The target is an AA1-like domain-containing protein from Bipolaris.

Target sequence: MVSFTTLLTLAAGALAAPAPADTQSPPQQVLPAGYPNPWAWHVEDFEAGCVRSGCYYRFNLSVPATEAYPQGGKYSCSGTENGEFGNENTFEDCSIVGDDNAATAAAKLGRRINSEPPKQLYVSFLKPGSAADQTNPYNFTAITTDWTYNAFVAVDEEFDVYPTIWQQYPLPQSKVA

Starting binder: SKEEKREEAKEVLQKYYKEGKIDEEMLREINAFINIFFLGKSENKETIKEHREELEELIKDHPELKEELDELLN

In silico complex, binder last:
Amino acid sequence: MVSFTTLLTLAAGALAAPAPADTQSPPQQVLPAGYPNPWAWHVEDFEAGCVRSGCYYRFNLSVPATEAYPQGGKYSCSGTENGEFGNENTFEDCSIVGDDNAATAAAKLGRRINSEPPKQLYVSFLKPGSAADQTNPYNFTAITTDWTYNAFVAVDEEFDVYPTIWQQYPLPQSKVA
Amino acid sequence: SKEEKREEAKEVLQKYYKEGKIDEEMLREINAFINIFFLGKSENKETIKEHREELEELIKDHPELKEELDELLN
Repeated sequence: MVSFTTLLTLAAGALAAPAPADTQSPPQQVLPAGYPNPWAWHVEDFEAGCVRSGCYYRFNLSVPATEAYPQGGKYSCSGTENGEFGNENTFEDCSIVGDDNAATAAAKLGRRINSEPPKQLYVSFLKPGSAADQTNPYNFTAITTDWTYNAFVAVDEEFDVYPTIWQQYPLPQSKVA
Repeated sequence: SKEEKREEAKEVLQKYYKEGKIDEEMLREINAFINIFFLGKSENKETIKEHREELEELIKDHPELKEELDELLN
């Protein structure tokens, strides 16, 4: 018997929740089996800054080991954007740090709106497909606005990002690592 | 290496800021130009020239800083 009480309890709990307690929770993630919930990637040594003619970012990324991909990954990510608004920026490949890894990472800033600096940071991780699906590698992307252009004044900024699988955030697959 | 030079340039800027020789706004702008220079992948020579001209104008009143940065940027 599917209980209406169960559905109402979930809906009432979600709708009746106190003022924005979940604004500090990880974003909802859609992940295949074998990944933790939540799955947090760690960003550290984050730097970002802008001038009129462009912005830059640089950070280190740690993708933790999981049951589905026990190696995880460590990467050094950096890139720029050229100050143009309205156009999507291109993902820049991250460098693999430490042991060789079949999985790759990439990052970019979101597009500018109204000549303001980009507000979104995109981070992607492309692991090779399983033996059963060699033609459909998983592409995971985290998009966050929970960071600042800290340039030089913030020290050793670090934060987590929370990816989801590509098809929930349909970025061009050729543009991700 | 480029990463070593980028870090040296950042240290030079932080020294000048902590000594009060440049203010926070100038530090932010110079730091951003330097990082775009070292982290940028553009091969557009007009864009590179424009960035360098903006940096030169920004630091024109700081000849010691210009000298230290020129060594790292060249």

All structures and binding outcomes described here are computed by a prediction model, not measured.

We begin with A32I, which is predicted to bind more tightly than the starting design. In the binder's second helix, Ala32 rests against the target's Cys50 and Tyr56. Isoleucine keeps those contacts and also reaches Gly49, Val51 and Ala151, probably burying more nonpolar surface. We carry it forward.

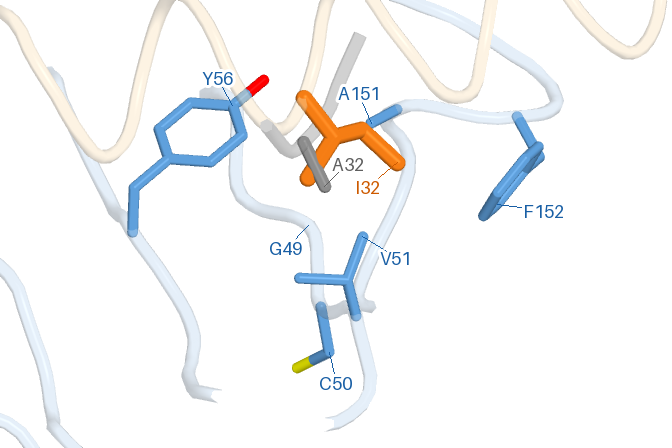
A32I beside the target's Cys50, Val51 and Tyr56, with the old side chain in gray, the new one in orange and target residues in blue. Dashes in these pictures mark polar contacts in a single prediction; some don't hold up in repeat predictions, and the text doesn't count them.

With F33Y+I36H, the modelled interaction gets much weaker than in the best design so far. On the same helix, Phe33 lies against the target's Val51, and Ile36 against Cys55 and Tyr56. Both replacements bring polar groups to these nonpolar contacts, but the variant yields no reliable pose to inspect.

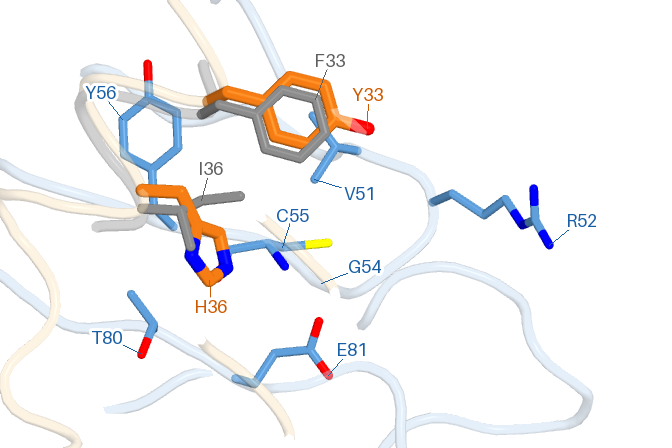
F33Y+I36H near the target's Val51, Cys55 and Tyr56.

E54F is expected to be a weaker binder. Glu54, in the third helix, forms a salt bridge with the target's Arg52 and hydrogen bonds to Ser53 and the nearby backbone. Phenylalanine can do neither and only grazes Ser53, a likely reason for the loss.

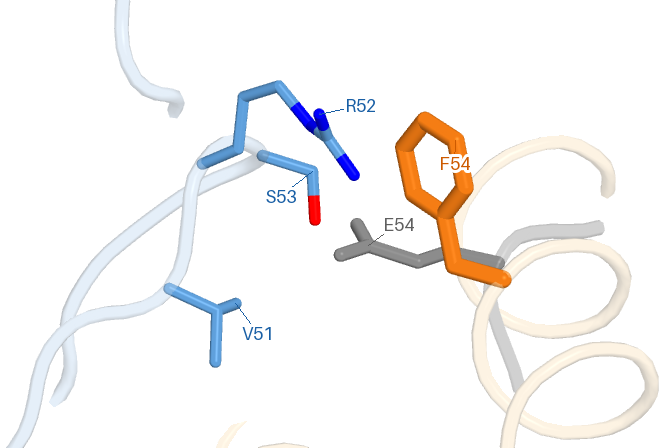
E54F beside the target's Val51, Arg52 and Ser53.

Next, I32Y leaves predicted binding about the same. The binder shifts, and the ring meets the target's Val51, Gly54 and Cys55. Some packing by the binder's Phe33 and Ile36 disappears, while its Asn31 gains a hydrogen bond to the target's Tyr56. These changes may offset each other, and isoleucine stays.

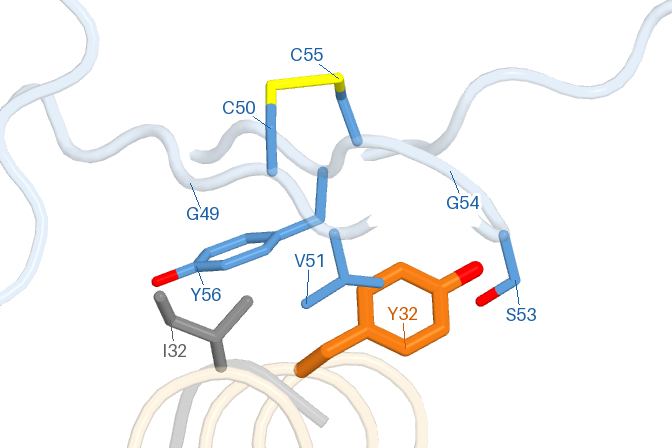
I32Y among the target's Val51, Gly54, Cys55 and Tyr56.

N31Y+T47R is predicted to boost binding greatly. In the second helix, Asn31 has no stable partner, whereas tyrosine hydrogen bonds to the target's Glu47 and packs against it and Phe152. In the third, Thr47 touches the target's Asn82, whereas arginine reaches the backbone of Ser53, Glu81 and Gly83 and lies against Phe85. Arginine's many hydrogen bond donors suit exposed backbone carbonyls. Either mutation could drive the gain, and we keep both.

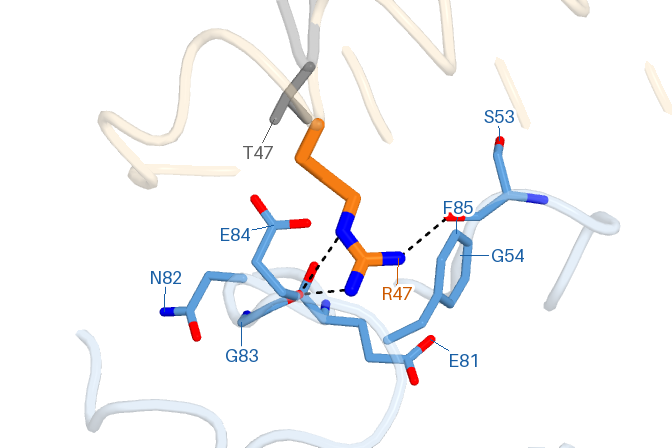
T47R with the target's Ser53, Glu81, Gly83 and Phe85.

Against this new best design, L27N+E29M+N35H makes little difference to predicted binding. Along the second helix, position 27 lets go of the target's Phe152, and His35 stays on Tyr56 without asparagine's hydrogen bonds to Glu47 and Tyr56. Met29 packs against the target's Val51, which glutamate hardly reaches, and may compensate. We set the variant aside.

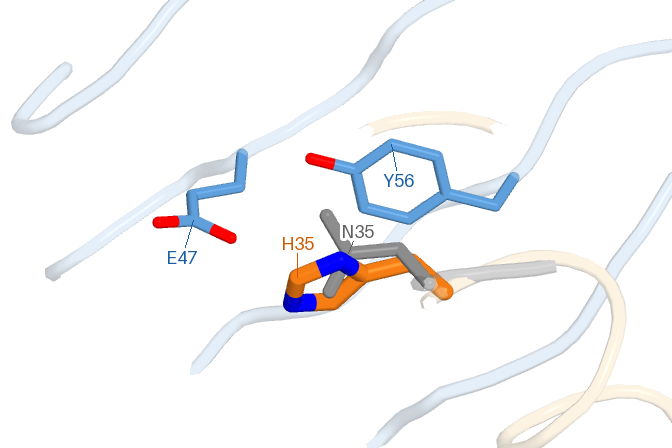
N35H beside the target's Glu47 and Tyr56.

R28I+N35E+K41T is predicted to bind more weakly. Ile28, in the second helix, retains the contact with the target's Phe152. Glu35 gains a salt bridge to the target's Arg58 but sits near Glu47, where repulsion plausibly replaces a hydrogen bond. In the binder's loop, Thr41 bonds to the target's Glu92 but loses lysine's bond to the Asp93 backbone. The pose also shifts, further obscuring the cause.

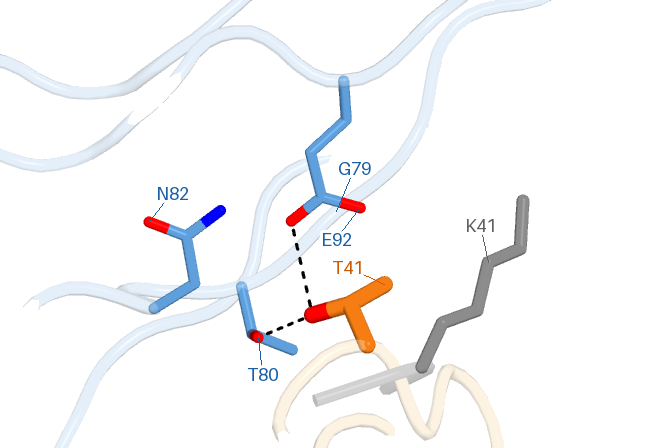
K41T near the target's Thr80 and Glu92, with the old binder superimposed on the new pose.

R28K+R47I+E54R is expected to be a far weaker binder. Lys28 only brushes the target's Phe152, and Ile47 has none of arginine's contacts. Arg54 loses the hydrogen bonds to the target's Ser53 and puts a positive charge near Arg52. Stripping polar contacts from the third helix probably accounts for much of the drop.

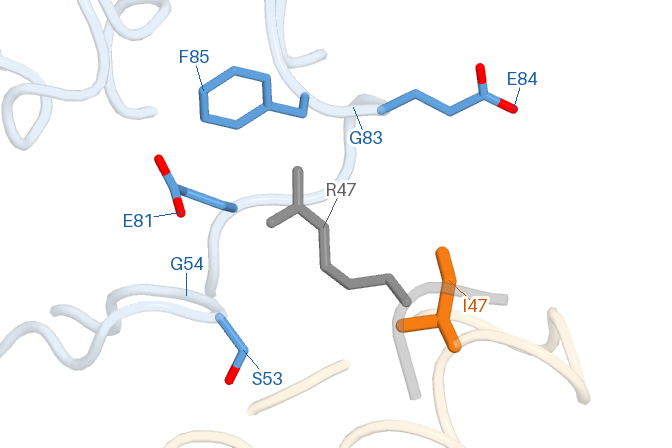
R47I near the target's Ser53, Glu81, Gly83 and Phe85.

N35V alone is predicted to diminish binding. Valine still touches the target's Tyr56, but cannot hydrogen bond to it or to Glu47, and the binder's loop loses backbone bonds to the target's Glu92. The histidine variant loses these too without a net penalty, so its accompanying mutations or valine's poorer fit in a helix may matter.

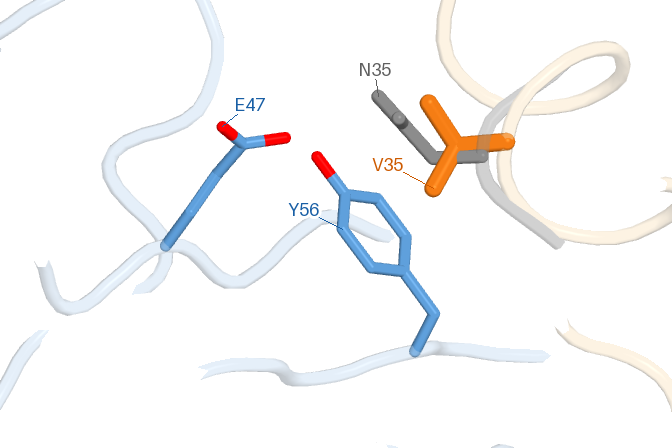
N35V beside the target's Glu47 and Tyr56.

With G40A, the modelled interaction is essentially unchanged. This loop position only skims the target's Thr80 with either residue, so the added methyl seems to find little to grip. Glycine stays.

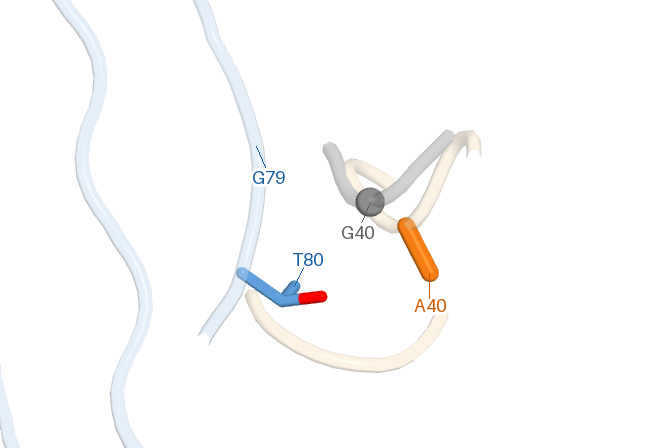
G40A near the target's Gly79 and Thr80.

L27Q+F33N+I36V is predicted to bind much more weakly. Gln27 still reaches the target's Phe152, but Asn33 scarcely meets Val51, and the shorter Val36 keeps Tyr56 while losing Cys55. Thinner nonpolar packing along the second helix is a reasonable explanation, though the binder's Asn35 also loses its hydrogen bonds.

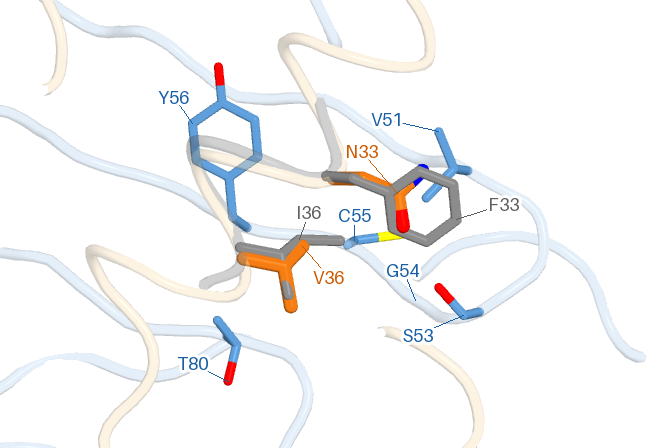
F33N+I36V facing the target's Val51, Cys55 and Tyr56.

L27Y+N35Q+E43Q is expected to be a stronger binder. Tyr27 takes over leucine's contact with the target's Phe152, offering an aromatic partner. Gln35 keeps the hydrogen bond to the target's Glu47 and the packing on Tyr56. Loop position 43 has no lasting contact before or after, but removing its negative charge may help near an acidic stretch of the target. The contacts single out no cause, and all three mutations enter the best design so far.

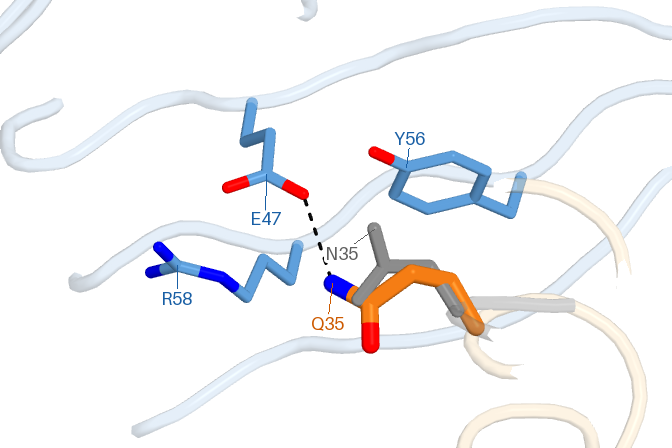
N35Q with the target's Glu47, Tyr56 and Arg58.

R28K+I32E+I36K is predicted to diminish binding sharply, and no trustworthy pose emerges. Besides replacing Arg28 at the target's Phe152, it puts charges where the two isoleucines cover Cys50, Val51, Cys55 and Tyr56. Burying charges on that largely nonpolar surface is probably costly.

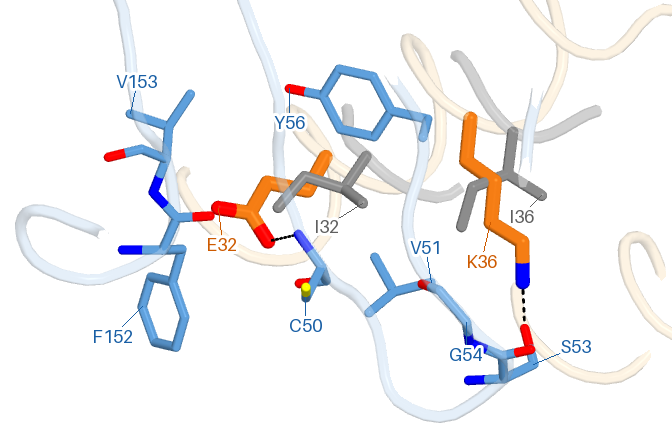
I32E+I36K near the target's Cys50, Val51 and Tyr56.

For L39E+N44H+R47Q, the modelled interaction gets weaker. At the end of the second helix, Glu39 gives up leucine's packing on the target's Tyr56 but bonds to Arg58 and Ser78. His44, in the loop, gains a contact with the target's Phe85. Gln47 bonds only to the target's Glu81 backbone, losing arginine's salt bridge and wider reach. The new contacts apparently fail to cover the losses.

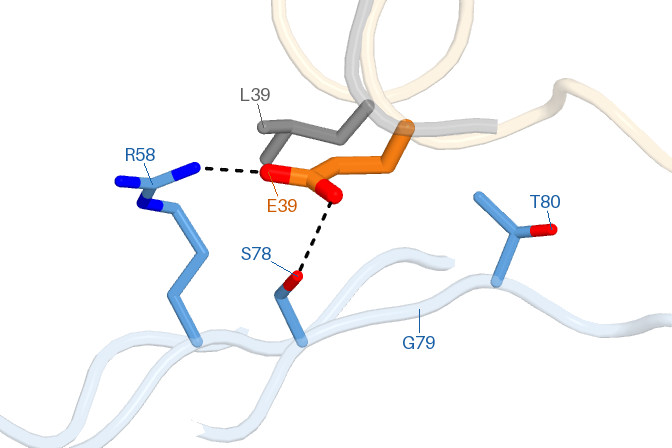
L39E beside the target's Arg58 and Ser78, with the old binder superimposed on the new pose.

R28L+E29Q is predicted to bind about as tightly as the best design so far. Leucine packs on the target's Phe152 as arginine does, suggesting that the charge at 28 is dispensable. Gln29 gains contacts with the target's Val51 and Phe152, while the binder's Tyr27 loses its own. Neither mutation is kept.

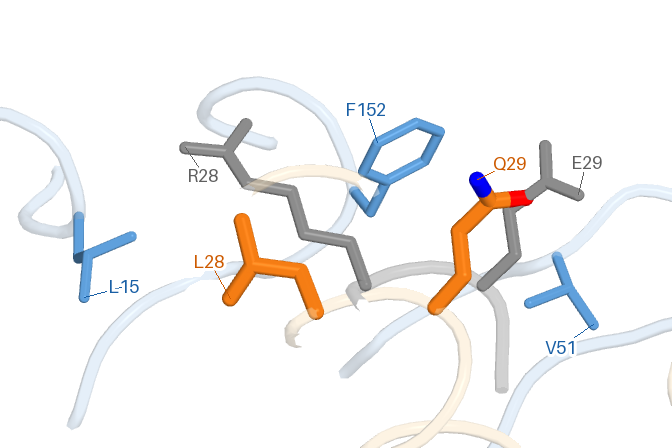
R28L+E29Q near the target's Val51 and Phe152.

R28M+N44S+R47G is predicted to bind far more weakly. Met28 preserves the contact with the target's Phe152, and position 44 remains peripheral. Glycine at 47 erases the bonds to the target's Ser53, Glu81 and Gly83 and may loosen the helix, making it the likeliest cause.

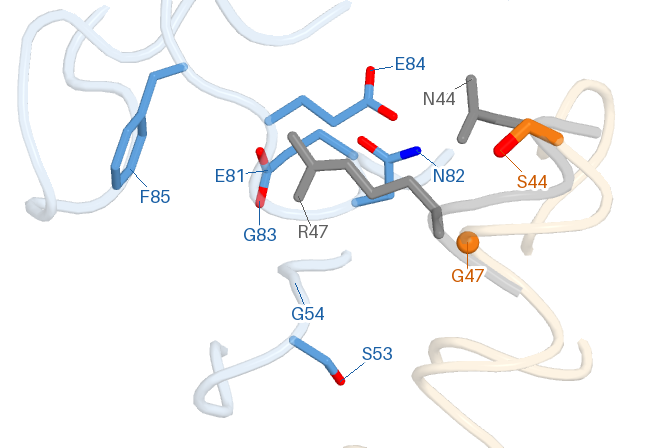
N44S+R47G near the target's Ser53, Glu81, Asn82 and Phe85.

F33Y+Q35N leaves the modelled interaction about as strong and is not kept. Tyr33 packs on the target's Val51 as phenylalanine does, and Asn35 hydrogen bonds to Glu47 and Tyr56. This tolerance points to I36H as the problem in F33Y+I36H. It also suggests that glutamine at 35 does not by itself explain the earlier gain.

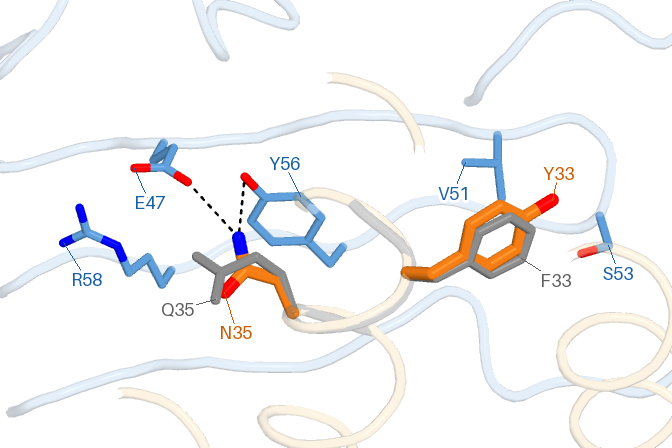
F33Y+Q35N with the target's Glu47, Val51 and Tyr56.

The best design overall carries L27Y+N31Y+A32I+N35Q+E43Q+T47R. It has a confidently modelled interface and is predicted to bind much more tightly than the starting design.

Final binder: SKEEKREEAKEVLQKYYKEGKIDEEMYREIYIFIQIFFLGKSQNKERIKEHREELEELIKDHPELKEELDELLN

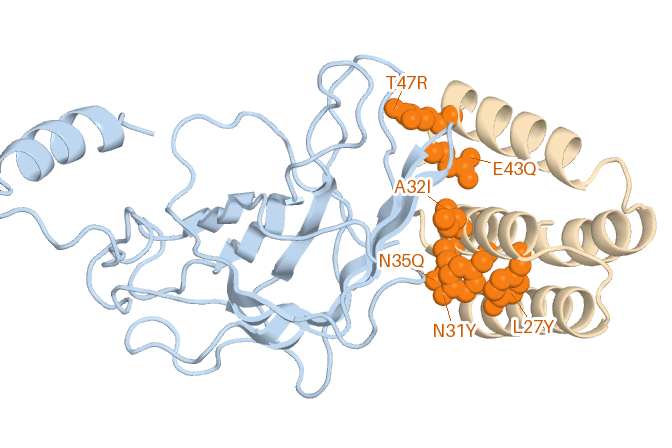
The final complex, with the target in pale blue, the binder in pale orange and the side chains that differ from the start as orange spheres.

So what does this target want? The predictions favor nonpolar packing from the second helix onto the target's Cys50, Val51, Cys55 and Tyr56: isoleucine at binder positions 32 and 36, an aromatic ring at 33 and leucine at 39. Beside this patch, they favor Tyr31 and an amide at 35 to hydrogen bond with the target's Glu47. Tyr27 and position 28 cover the target's Phe152, with some latitude in side chain.

On the third helix, the predictions favor Arg47 reaching the target's backbone around Ser53, Glu81 and Gly83, and Glu54 bonding to Arg52 and Ser53. Every variant that replaces either is expected to bind more weakly, although Arg47 is never changed alone. The predictions argue against charges at 32 and 36, shrinking 33 and 36 together, and valine or glutamate at 35.